# A Helical Minibinder Against a Deazaflavin-Dependent Oxidoreductase

A tyrosine projects from one of the target's helices, offering its ring for packing and its hydroxyl for hydrogen bonds. It belongs to a nitroreductase family deazaflavin-dependent oxidoreductase from a Chloroflexota bacterium, paired here with an 83-residue minibinder. All structures are modelled, and all binding effects are predicted from them rather than measured.

Target sequence: MKVQNLYNPFVKLLLRSPLHSVIGEGVMLIQYTGKRSGKPHTVPVNYLRDGDVLWTISQRERVWWRNLRGGARVTVLIDGQEAQGMGDVIADDESVAASLMDYLRKVPQLAKYIGVRLDPAGTPAADDVTRAARCRVMVRIELAADGAEACARPEGIGRRV

Starting binder: MSRELLVFMLEDIASELHRYGDRFSRAPMVGAIALLEELMRRGGVSDEEAMRAYEEGYAAYRRARREGDVEEYYRALEEIKRR

Predicted structure:
């Protein structure tokens, strides 16, 4: 239990509940700053890690991911360790569908919760992925290489050559 | 109920807490968590049953909020838990 935050009533409630036991392998906490409130908020999500990049899927009607649009510094808790990162959102239908296909090939057990069938070989059905993508966003978090890099790297240089 | 579904529901609760903030009672968050704890404790609850119970609880909250009657919410939750 590494995340302690006086401004985060959800984390306090979850940690006092037996449900906190779900926080473990494949699940992370994302702490972000509310754009309207200026206060920290935390959300638990299933995630996929690919090197220094973390991926998660959310529904378009949820509020939390909107605070990451256009880039936002976040703190994540993974495997009991805090890390800093730069979060952003992929929301256009084509990009979501491509990322979702890649995600579900690697984490097929999530397919049924987002309405995507798998064929016998475990491949997500393309039509289902396209349909699901219209109701989802993909959240991408790029972790800092040495714990402070994401906080020190201005979003303006994100144009990178 | 699967772990992945439980995490999706916890994400929803956390997002709703952010939407309404401290200006509104945390009663729906506490009630939703208590409902999820009961479904876990009971065992043998399918993902479909868990989704239905969760949605019914949230619908009860929205109704109680419109009418200003938090006791109606808690009564509805106890009814859902008895099933």
């Amino acid at each position: 239990m590494k995340v302690q935050n006086l401004y985060n009533p959800f984390v306090k409630l979850l940690l006092r509940s037996p449900l906190h036991s779900v926080i473990g392998e494949g699940v992370m906490l994302i702490q972000y700053t509310g754009k309207r409130s200026g206060k920290p908020h935390t959300v638990p999500v299933n995630y996929l890690r690919d090197g220094d990049v973390l991926w998660t899927i959310s529904q378009r009607e949820r509020v939390w991911w909107r605070n990451l649009r256009g880039g936002a510094r976040v703190t994540v808790l993974i495997d009991g360790q805090e890390a800093q990162g730069m979060g952003d959102v992929i929301a256009d239908d084509e990009s979501v569908a491509a990322s979702l296909m890649d995600y579900l090939r690697k984490v097929p057990q999530l397919a049924k919760y987002i309405g995507v069938r798998l064929d016998p070989a475990g491949t997500p059905a393309a039509d289902d992925v396209t349909r699901a993508a219209r109701c989802r966003v993909m959240v991408r978090i790029e972790l800092a290489a040495d714990g402070a890099e994401a906080c020190a790297r201005p979003e303006g240089i994100g144009r990178r050559v | 109920m699967s772990r992945e579904l439980l995490v999706f529901m916890l994400e929803d609760i956390a997002s709703e807490l952010h939407r309404y903030g401290d200006r509104f009672s945390r009663a729906p968050m506490v009630g939703a968590i208590a409902l999820l704890e009961e479904l876990m404790r009971r065992g043998g609850v399918s993902d479909e049953e868990a989704m239905r119970a969760y949605e019914e609880g949230y619908a009860a909250y929205r109704r109680a909020r419109r009418e200003g009657d938090v006791e109606e919410y808690y009564r509805a939750l106890e009814e859902i838990k008895r099933r």

Each variant is made from and compared with the baseline, the best design so far. Binder residues are identified by position, while names such as Y113, the tyrosine above, always denote the target.

## The hydrophobic patch around F10 and L19

The first variant combines A to F at position 14, E to D at 37 and M to K at 40. The alanine, in the binder's first helix, sits against F10 and V43. In its second helix, the glutamate hydrogen-bonds to S17 and touches P18 and L19, and the methionine also meets L19. On this prediction, the mutations would make binding far weaker. No reliable pose emerges. Crowding by the ring or charge beside L19 could be responsible, but neither is isolated.

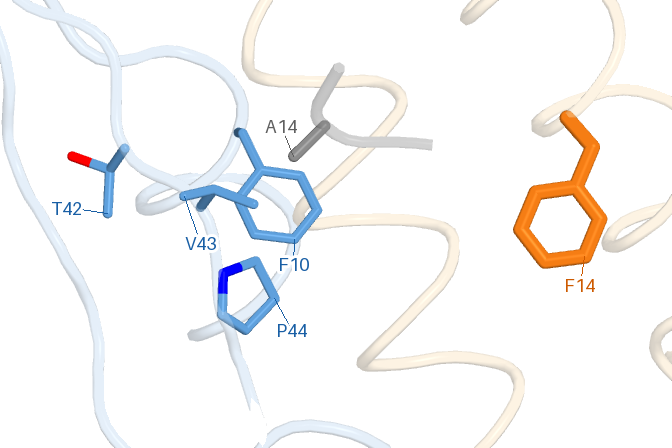
A to F at position 14, overlaid on the earlier pose near F10, V43 and P44, with the old side chain gray, the new orange and target residues blue. In every panel, a dashed line is a polar contact in that particular model; the discussion ignores those that don't recur across predictions.

The isoleucine at position 33, in the second helix, touches L13 and L19. Edited from I to V there, the binder is expected to bind about as strongly, and the baseline stays. Valine keeps only L13, suggesting that this position's reach to L19 is dispensable.

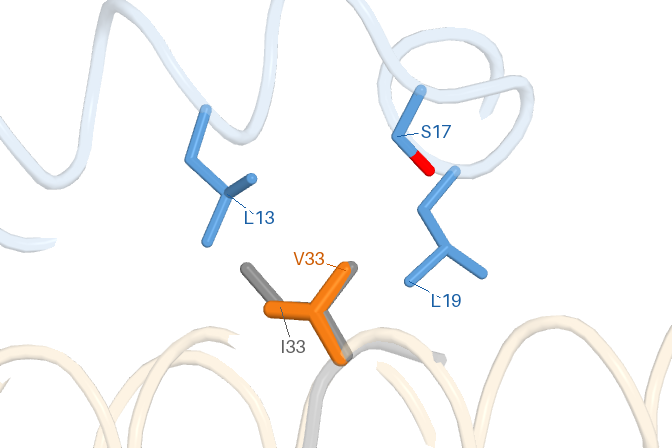
I to V at position 33, with L13, S17 and L19.

## The first helix and its flanking contacts

Next, R to T at position 3 accompanies D to E at 47. The arginine lies against V22 and hydrogen-bonds to the E25 backbone. The aspartate, in the third helix, forms a salt bridge with K112 and a hydrogen bond with Y113. Under this variant, interaction is predicted to be disfavoured. Glutamate preserves the aspartate's contacts, but threonine only grazes the target, while position 7 loses V22 and position 17 loses P9. The shortening at position 3 seems the likelier cause.

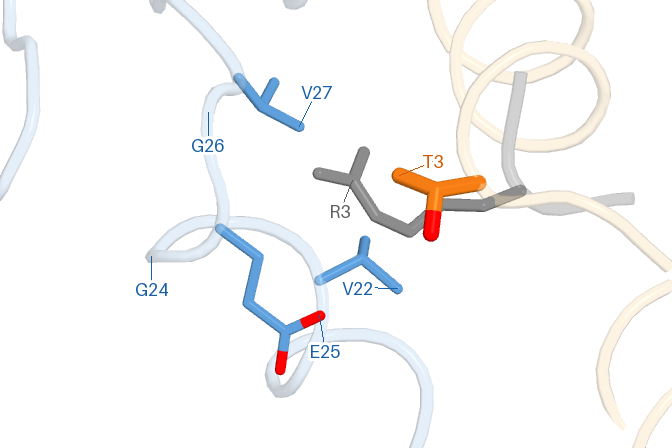
R to T at position 3, with V22, E25 and V27.

Another variant makes E to D mutations at positions 4 and 11. The former glutamate rests against N46, Q109, L110 and Y113. The latter touches V45, hydrogen-bonds to S58 and W64, and pairs with the charge of R62. Checked in silico, this looks like a large downgrade, and the model finds no convincing pose. Since both charges survive, lost reach is a plausible explanation, though it cannot be assigned to either position.

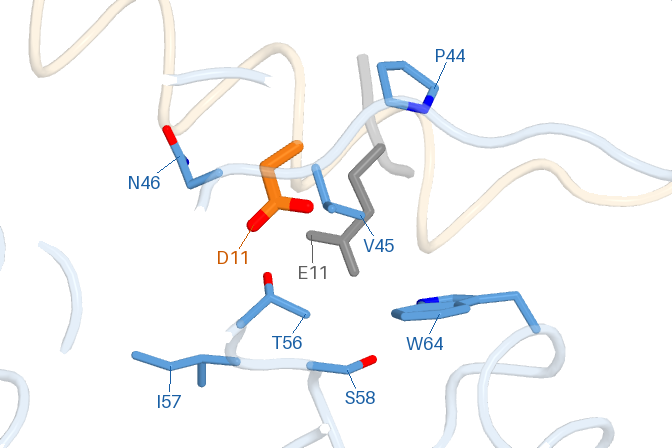
E to D at position 11, with V45, S58 and W64.

L to N at position 5, V to I at 7 and L to V at 10 come together. Originally, position 5 meets Y113, position 7 nestles among V22, V27, V45 and N46, and position 10 skims the hydrophobic patch. Calculations indicate that the combination strongly disfavours complex formation. Without a trustworthy pose the cause is uncertain, although asparagine and valine both support helices less well than leucine.

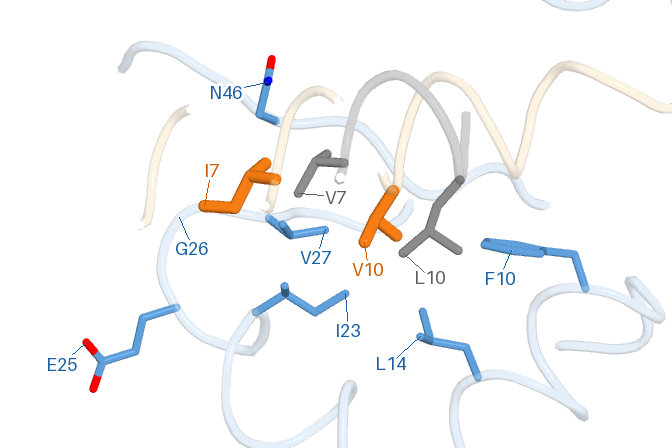
V to I at position 7 and L to V at 10, with F10, L14, I23, V27 and N46.

E to F at position 4 replaces the glutamate lying against N46, Q109, L110 and Y113. On this prediction, the mutation would make binding stronger, and it enters the baseline. The ring keeps those neighbours and adds V107, although the backbone hydrogen bond to N46 drops out in this model. Elsewhere, position 29 gains P9. This largely nonpolar pocket probably suits an aromatic ring better than a carboxylate, which is costly to strip of water.

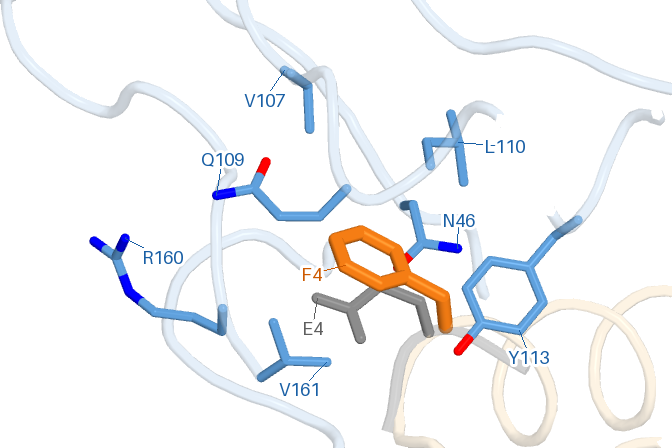
E to F at position 4, with N46, V107, Q109, L110 and Y113.

## The rim and the middle of the site

H to S at position 18, E to S at 37 and D to M at 47 alter three helices at once. The old residues hydrogen-bond to Y32, S17 and Y113 respectively, and the aspartate also pairs with K112. So edited, the binder is expected to bind far less strongly. It has no dependable placement, perhaps because several polar anchors are disturbed together.

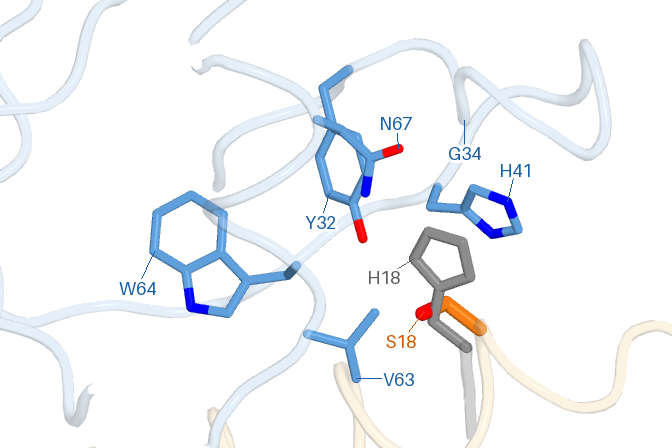
H to S at position 18, with Y32, H41, V63 and W64.

I to V at position 13 trims a first-helix side chain that touches F10. Under this variant, predicted interaction is essentially unaffected, and the baseline stands. Valine still reaches F10, so the extra carbon apparently adds little.

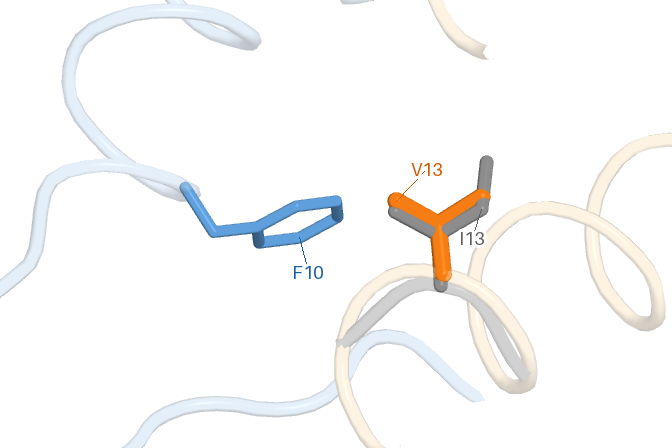
I to V at position 13, with F10.

The same I to V mutation returns with S to D at position 15, where serine touches R62 and hydrogen-bonds to the backbone of V63 and W64. In silico, the pair looks like a wash and is not kept. Aspartate retains those bonds, as suits a carboxylate facing backbone amides, and adds packing against V63. Position 11 loses its packing against W64, possibly offsetting any gain.

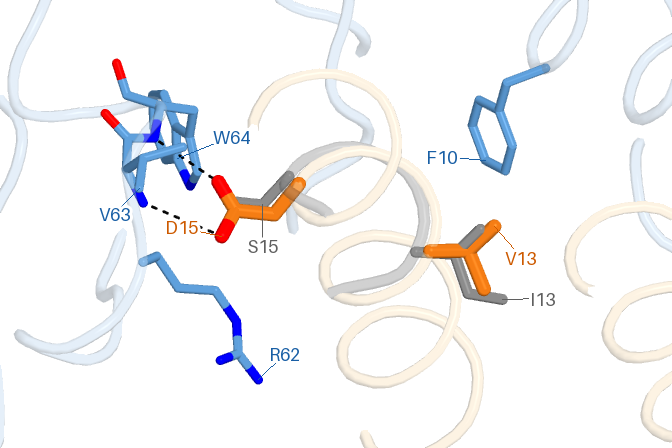
S to D at position 15 and I to V at 13, with F10, R62, V63 and W64.

## Between Y113 and V22

F to M at position 8 removes a ring that contacts L110 and Y113, at a residue whose backbone hydrogen-bonds to R62. Calculations indicate that this is roughly neutral toward complex formation, leaving the baseline unchanged. Methionine keeps both packing partners without the hydrogen bond, so a flexible nonpolar chain seems sufficient.

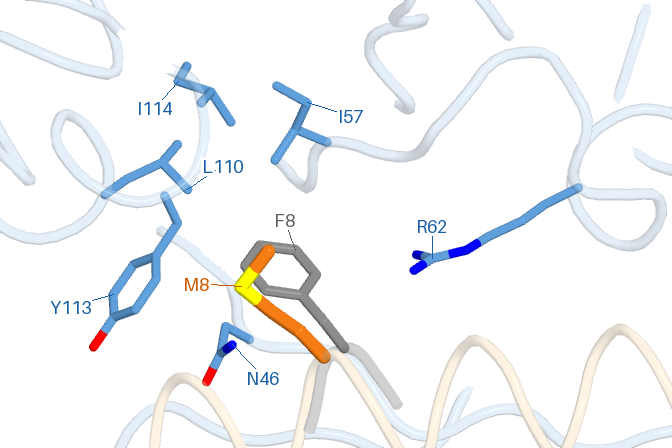
F to M at position 8, with R62, L110 and Y113.

L to Y at position 5 replaces a leucine resting on Y113. On this prediction, binding would be weaker. The new tyrosine still meets Y113, but position 8 no longer does, suggesting that the bulkier ring disrupts its neighbour's packing.

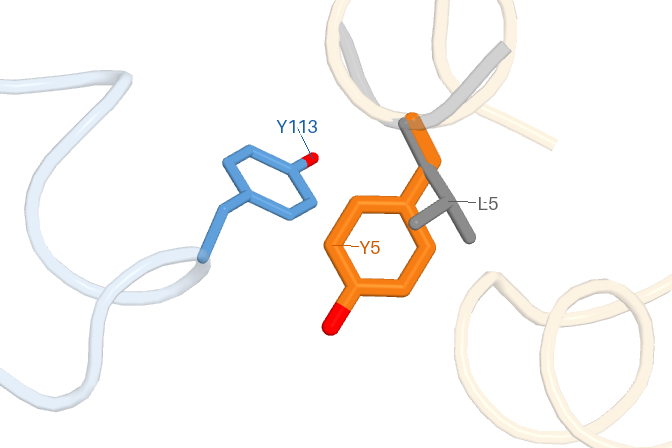
L to Y at position 5, with Y113.

R to V at position 3 exchanges the arginine that reaches V22 and the E25 backbone. With this mutation, the binder is expected to bind less strongly. Valine makes only glancing contact, while position 7 loses V22 and position 33 loses L19. Like threonine, it is probably too short to supply arginine's packing and hydrogen bonding.

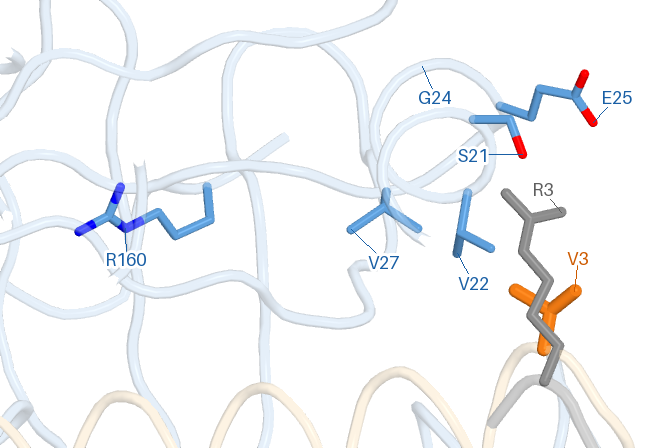
R to V at position 3, with V22, E25 and V27.

## From R62 and W64 to the S17 edge

E to T at position 11 is paired with L to I at 17. The glutamate bonds to S58, R62 and W64 and lies over V43 and V45, while the leucine touches F10. Under this variant, modelled interaction is disfavoured. Isoleucine keeps F10, but threonine offers only a hydrogen bond to the P44 backbone, and position 8 loses its bond to R62. Loss of the glutamate's network is the likely cause, consistent with the earlier aspartate variant.

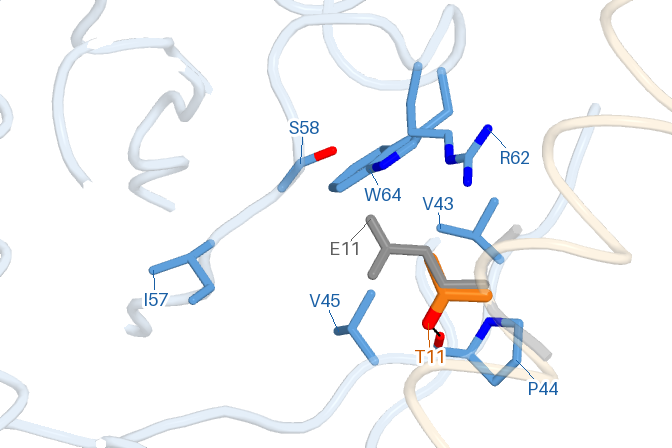
E to T at position 11, with P44, S58, R62 and W64.

F to M at position 8 and S to D at 15 now join M to F at 9. Position 8 starts against L110 and Y113, position 15 bonds to the V63 and W64 backbone, and position 9 has no lasting target contact. Checked in silico, this looks like an upgrade, and all three enter the baseline. Methionine touches Y113, aspartate adds packing against V63, and position 18 gains a hydrogen bond to H41, though position 11 again loses packing against W64.

Position 9 still makes no stable contact. Because the other mutations appear in neutral variants, its ring may help indirectly or through the combination, but the contacts do not settle this.

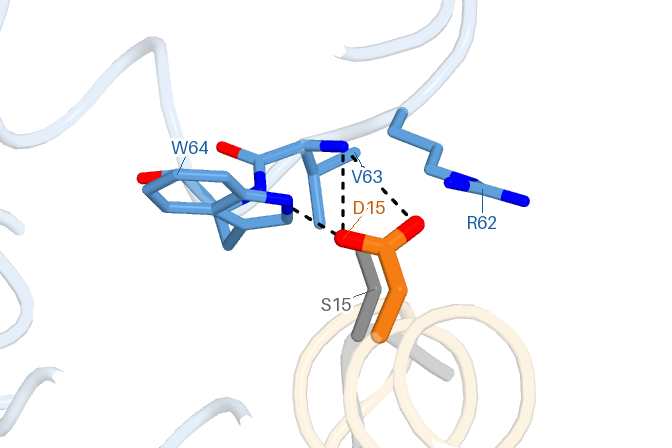
S to D at position 15, with R62, V63 and W64.

H to L at position 18 comes with P to F at 28. The histidine now touches Y32 and hydrogen-bonds to H41 and N67, whereas the second-helix proline has no persistent target partner. Calculations indicate that the pair favours complex formation, and both are carried forward. Leucine lies against H41, V63 and W64, while position 28 remains unengaged. Position 10 gains P44, position 33 trades L19 for F10, and positions 3 and 7 lose contacts with V22. Nonpolar packing or a steadier helix without proline could each explain the gain.

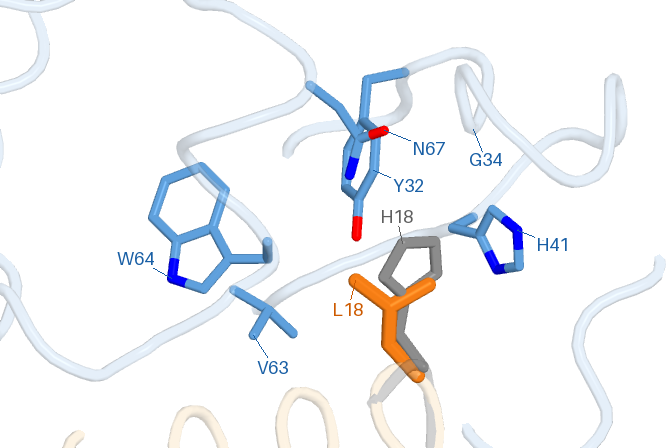
H to L at position 18, with Y32, H41, V63, W64 and N67.

E to D at position 37 shortens the side chain that bonds to S17 and touches P18 and L19. On this prediction, binding would be about the same, so glutamate stays. Aspartate loses L19 but holds S17 and P18, which apparently suffices. This hints that the first variant's decline stems from its other mutations, although the baseline differs.

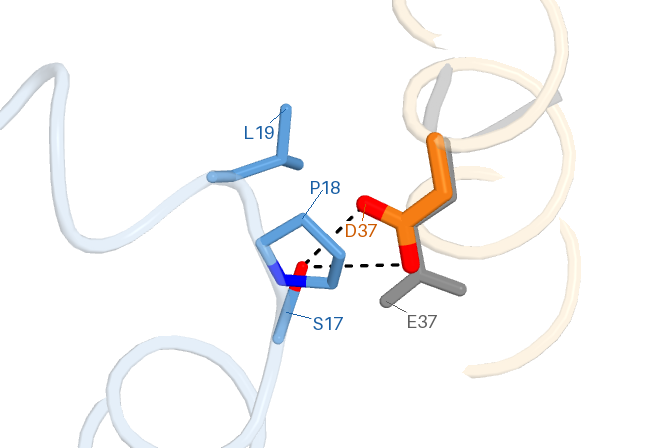
E to D at position 37, with S17, P18 and L19.

## The whole interface

The best design carries E to F at position 4, F to M at 8, M to F at 9, S to D at 15, H to L at 18 and P to F at 28. It is predicted to bind far better than the start, with a confidently modelled interface.

Final binder: MSRFLLVMFLEDIADELLRYGDRFSRAFMVGAIALLEELMRRGGVSDEEAMRAYEEGYAAYRRARREGDVEEYYRALEEIKRR

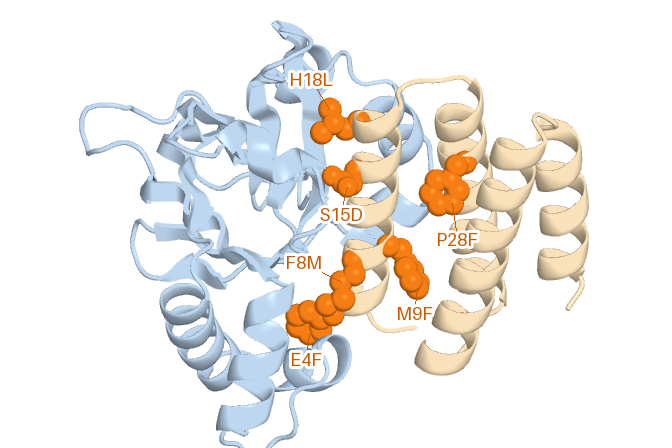
The final complex, with the target pale blue, the binder pale orange and side chains that differ from the start as orange spheres.

The predictions favour an interface carried by the first helix: an aromatic ring at position 4 against V107, L110 and Y113, a long arginine at 3, and glutamate at 11 reaching S58, R62 and W64. Position 8 accepts phenylalanine or methionine, and position 15 a small hydrogen-bond acceptor. Leucine at 18 and phenylalanines at 9 and 28 are supported only in combinations. Around this core, the favoured design keeps nonpolar residues at 13, 33 and 40 over the hydrophobic patch, and acids at 37 and 47 facing S17 and K112.

The predictions argue against short side chains at positions 3 and 11 and tyrosine at 5. With less certainty about individual causes, they also discourage bulk at 14, charge at 40, reshaping positions 5, 7 and 10 together, and replacing several polar rim contacts at once.